Client: The target is peptidase A2A, retrovirus RVP subgroup, from Gloeothece.

Target sequence: MEIYPYQYNQLTQQYLPIIEIKIRNLKNPDFEIKDLGILDTGSDITLIPFSVLSRLNTLTAKRKPIEFYGVGNKKTIGIAYRLAVSLDTGNFFKTIVYGCAEDDTQGIMIIGRNILNRFSITFDGINKQIIIND

Starting binder: MSIKERLERFVILVMVFFAEAGDLEAAEEFFDVIEENDDLSPESIRKILKAGVELLYKAGLKDKIIEALEKFYNN

All structures and binding effects here are computed predictions, not measurements.

In the binder, I12 touches target T60, L24 touches target E67 and I77, and F31 lies along target K62 to P65. Does I12L/L24I/F31L give better affinity than the starting design?

Consultant: No, predicted affinity is poorer, and the mutant has no reliable placement on the target. These conservative swaps still alter side-chain shape, which may matter, but I can't separate their effects.

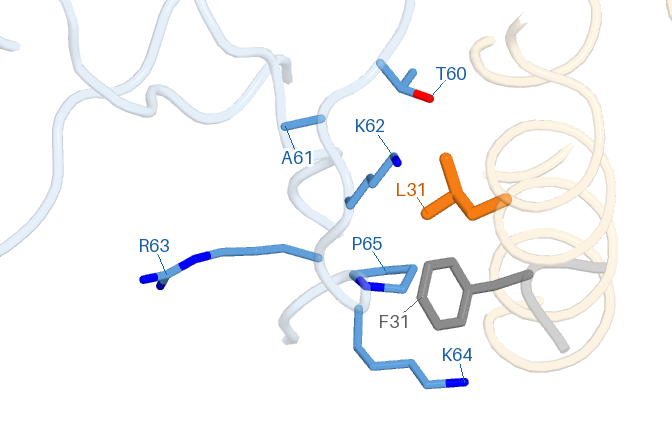
F31L beside target T60 to P65, with the old side chain gray, the new one orange and target residues blue. Throughout, dashed lines are the polar contacts of just the one model drawn; only those that persist from model to model count as bonds in the text.

Client: Is binding impaired by I12F alone, at that contact with target T60?

Consultant: Not at all; predicted binding is greatly enhanced. F12, on the first helix, meets target L53, S54, L59 and Y81, while binder E8 gains a hydrogen bond to target T58. The ring probably fills a largely hydrophobic patch that isoleucine can't reach. This becomes the best design so far.

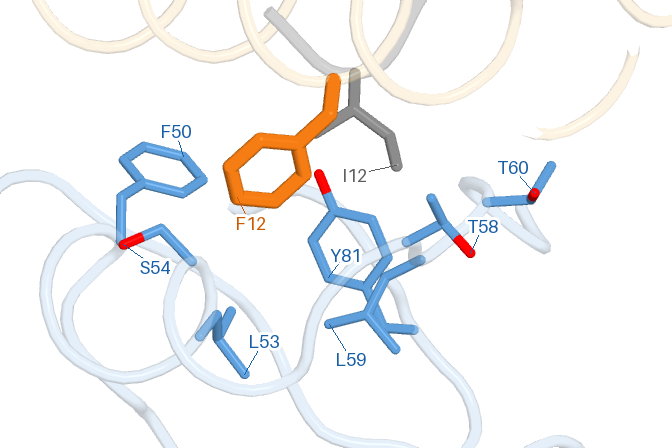
I12F with target L53, S54, L59 and Y81.

Client: I'm thinking about F12L/D23P/E28A. F12 sits in that patch, loop residue D23 grazes target I77, and E28 touches target P65. Worth it?

Consultant: Probably not; binding is predicted to fall sharply, with no dependable pose. Losing the ring is a plausible cause, though proline could also distort the binder's loop.

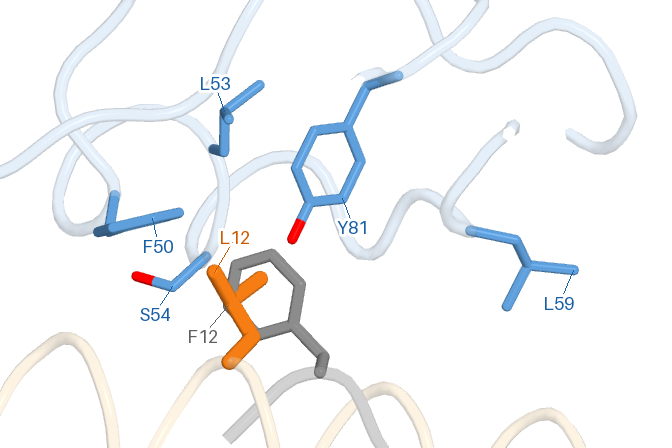
F12L with target L53, S54, L59 and Y81.

Client: I only have budget for mutants that improve binding. Does K4H/E8R/E20W qualify? K4 is near target K27, E8 hydrogen-bonds to target T58 and T60, and E20 skims target A101.

Consultant: It doesn't; predicted binding goes down a long way. H4 and W20 make no lasting contact, and R8 rests on target L59 without those hydrogen bonds. Arginine may be unwelcome near the target's positive K27, but any of the three could contribute.

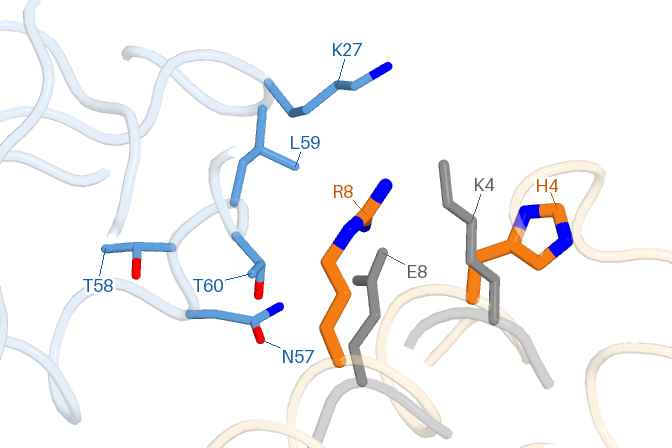
E8R and K4H near target K27 and N57 to T60.

Client: Does E8D/V16K/A27T beat the best design so far on affinity? E8 bonds to those threonines, V16 touches target F50, and binder A27 touches target P65.

Consultant: No, predicted affinity is about equal, so we don't keep it. D8 touches target T58 without the hydrogen bonds, K16 still meets F50, and T27 reaches P65 and I79. Those bonds may be dispensable, unless gains elsewhere offset them.

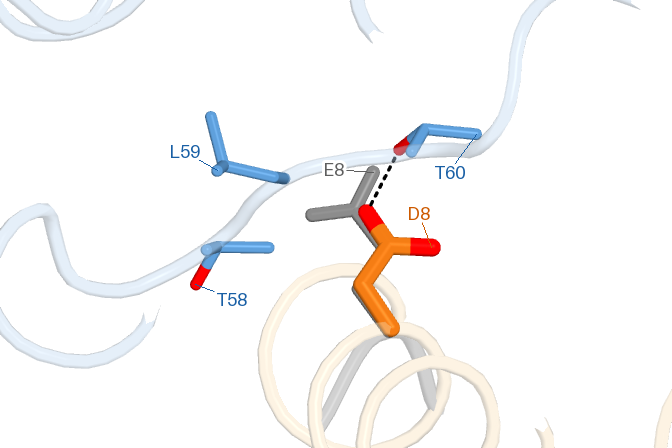
E8D beside target T58, L59 and T60.

Client: Is binding impaired by K4W/G22L/F31D? K4 neighbors target K27, G22 in the loop brushes target I77, and F31 spans target A61 to P65.

Consultant: Yes, severely, in the prediction. W4 hardly reaches target K27, and L22 gains contact with K75 and I77, but D31 keeps only P65. I suspect the lost coverage of that target loop, although the other mutations cloud the issue.

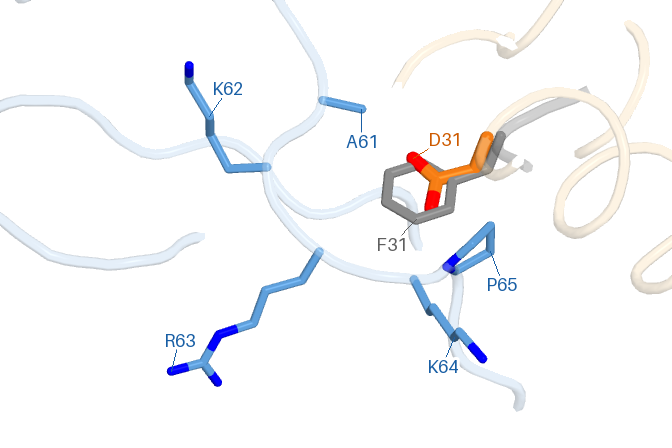
F31D against target A61 to P65.

Client: Is F12E worth trying? It replaces the ring lying against target L53, S54, L59 and Y81.

Consultant: Probably not; weaker binding is expected. E12 touches target T60 and hydrogen-bonds to Y81, but loses L53, S54 and L59. A polar bond apparently doesn't repay the lost hydrophobic packing.

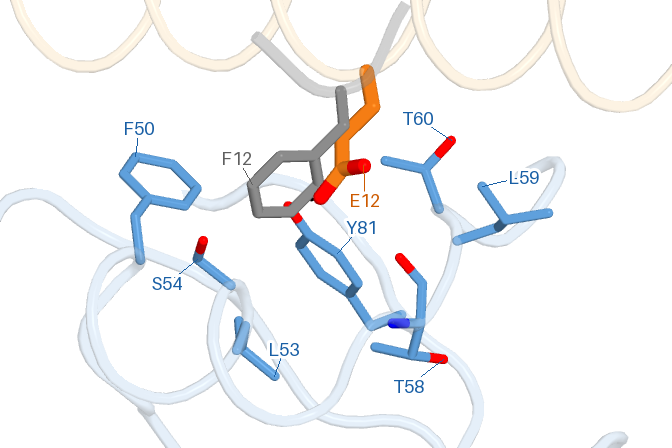
F12E with target L53, L59, T60 and Y81.

Client: Does F31K, on the second helix facing target A61 to P65, qualify for my budget?

Consultant: It doesn't; predicted binding drops steeply, and the mutant finds no convincing pose. This single mutation shows that position 31 matters. Lysine probably both forfeits the ring's broad surface and is repelled by target K62, R63 and K64.

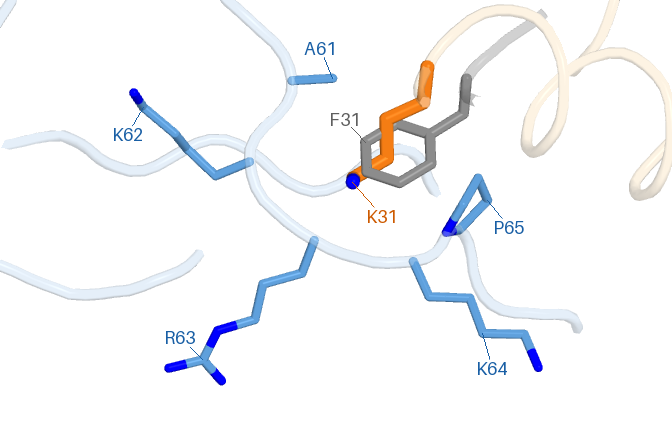
F31K facing target A61 to P65.

Client: V16 rests on target F50. Does V16M give better affinity?

Consultant: No, computed affinity is about the same, so valine stays. M16 also rests on F50, and its flexible chain presumably adapts without adding much.

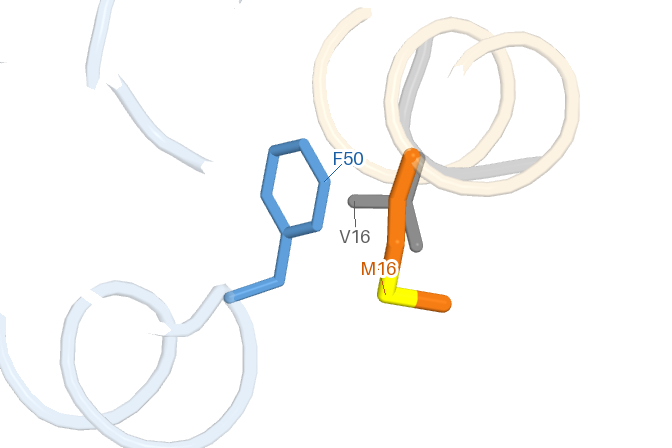
V16M next to target F50.

Client: And is binding impaired by V16F, at the same contact with target F50?

Consultant: Yes, it's predicted to be badly impaired. F16 still touches F50, so the contacts don't explain the loss. A rigid ring may simply be too bulky here.

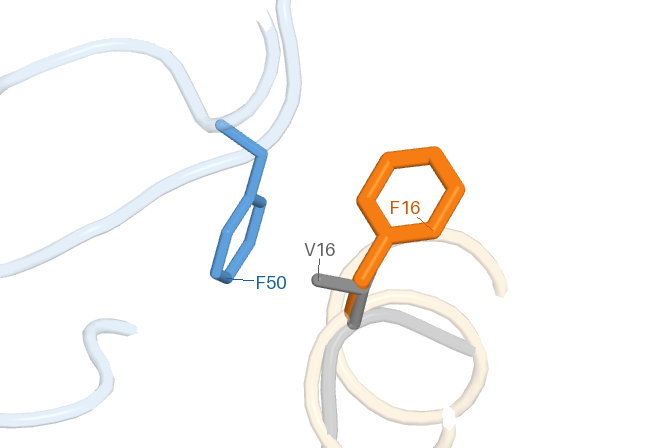
V16F next to target F50.

Client: I'm considering K4E/V16I/F31W. K4 sits near the like charge of target K27, V16 meets target F50, and F31 covers target A61 to P65. Worth it?

Consultant: Probably, yes. A gain in binding is predicted, and this becomes the best design so far. E4 only grazes target K27, I16 keeps F50, and W31 covers the same loop. Binder R9 and F12 now touch target T58, which E8 leaves, and binder M15 reaches target P65. Relieved repulsion, a broader ring or a snugger fit at 16 could each help; none is isolated.

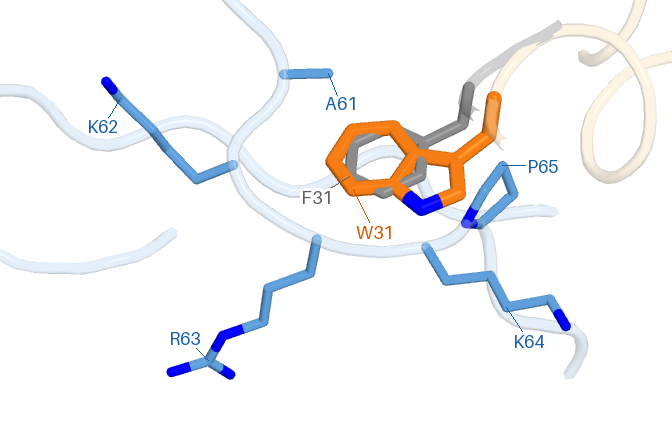
F31W along target A61 to P65.

Client: F12 now contacts target S54, T58, L59 and Y81. Does F12Q earn a place in my budget?

Consultant: It doesn't; modelled binding goes down markedly. Q12 touches target L59 and hydrogen-bonds to the T60 backbone, but loses S54, T58 and Y81. Binder E8 also loses its salt bridge to target K27. As with glutamate, a hydrogen bond seems a poor substitute for the ring.

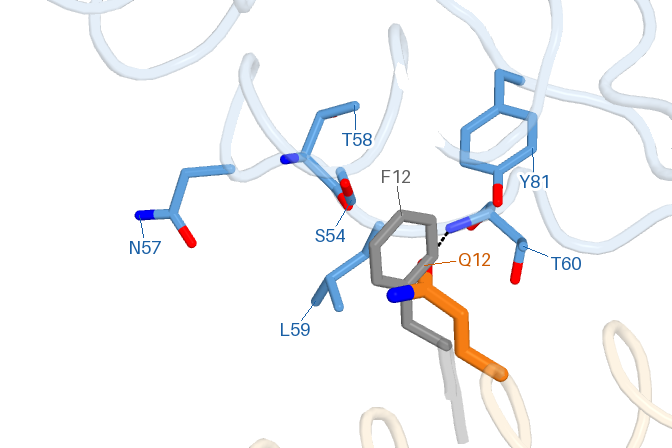
F12Q with target S54, L59, T60 and Y81.

Client: Does R9M/F12I/I16N give better affinity than the best design so far? R9 touches target T58, F12 occupies its patch, and I16 meets target F50.

Consultant: No, predicted affinity is far poorer, with no trustworthy pose. Returning to isoleucine at 12 undoes an earlier gain, and polar asparagine may suit F50 poorly, though the blame can't be divided.

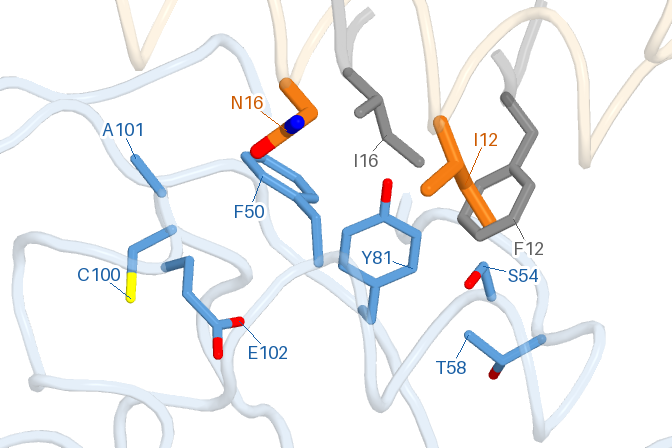
F12I and I16N near target F50, S54, T58 and Y81.

Client: E28 lies against target K64. Is binding impaired by E28F?

Consultant: Yes, heavily, by prediction, and the binder's position becomes uncertain. Glutamate may complement this positively charged target loop, or the ring may crowd it; without a pose I can't say which.

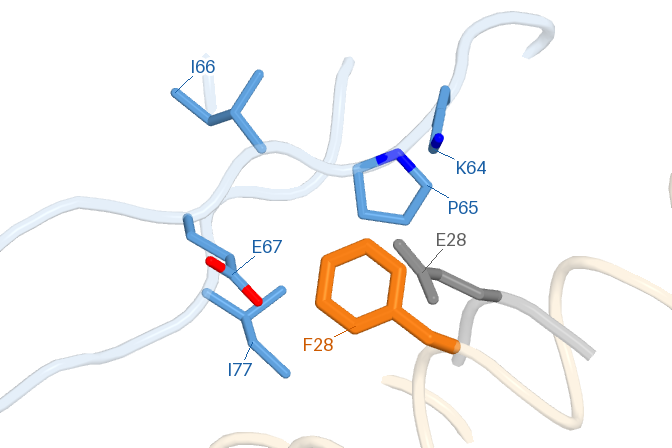
E28F near target K64, P65 and E67.

Client: What about R9M/A19G/E28S? R9 touches target T58, A19 nestles against target F50, I77 and I79, and E28 meets target K64. Worth it?

Consultant: Probably not; a large fall in binding is predicted. All three new residues make only faint contact with the target. Glycine removes a methyl group from a hydrophobic cluster and may loosen the helix, while serine gives up the charge near target K64. Each could contribute.

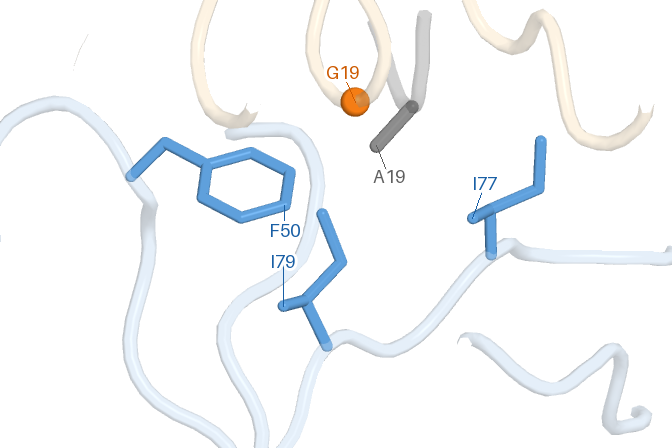
A19G with target F50, I77 and I79.

Client: Does F12Y/F18N/L24Q qualify as an improvement? F12 is in its patch, F18 brushes target I77, and L24 touches target P65, E67 and I77.

Consultant: It doesn't; predicted binding goes far down, and no reliable pose emerges. All three add polarity where side chains were hydrophobic, which may be the trouble. Tyrosine alone can't be judged from this.

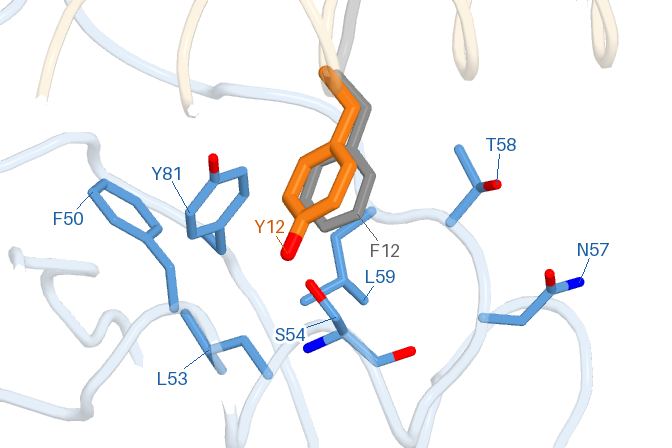
F12Y, laid onto the earlier design's pose, with target S54, T58, L59 and Y81.

Client: Which design comes out best overall?

Consultant: The one carrying K4E/I12F/V16I/F31W. It is predicted to bind far better than the start, with a confidently modelled interface.

Final binder: MSIEERLERFVFLVMIFFAEAGDLEAAEEFWDVIEENDDLSPESIRKILKAGVELLYKAGLKDKIIEALEKFYNN

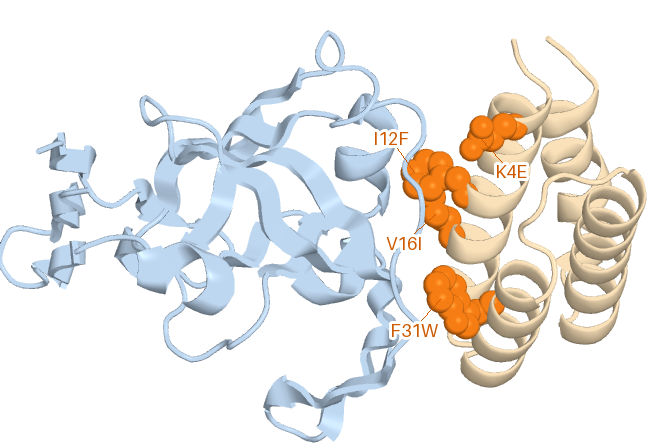
The final complex, with the target pale blue, the binder pale orange and side chains that differ from the start as orange spheres.

Client: So what does this target want from a binder?

Consultant: The predictions favor two aromatic anchors. Phenylalanine at binder position 12, against target S54, T58, L59 and Y81, has the clearest support. Position 31 suits phenylalanine or tryptophan along target A61 to P65.

Around target F50, they favor valine, isoleucine or methionine at binder position 16 and alanine at 19. Binder L24 and A27 add nonpolar contact with target P65, though support for 19, 24 and 27 comes only from contacts and combined mutations.

Near the target's lysines, they lean toward acidic binder residues: E28 beside K64, E8 in a salt bridge with K27, and perhaps E4. They argue against glutamate or glutamine at 12, lysine and probably aspartate at 31, and phenylalanine at 16 or 28.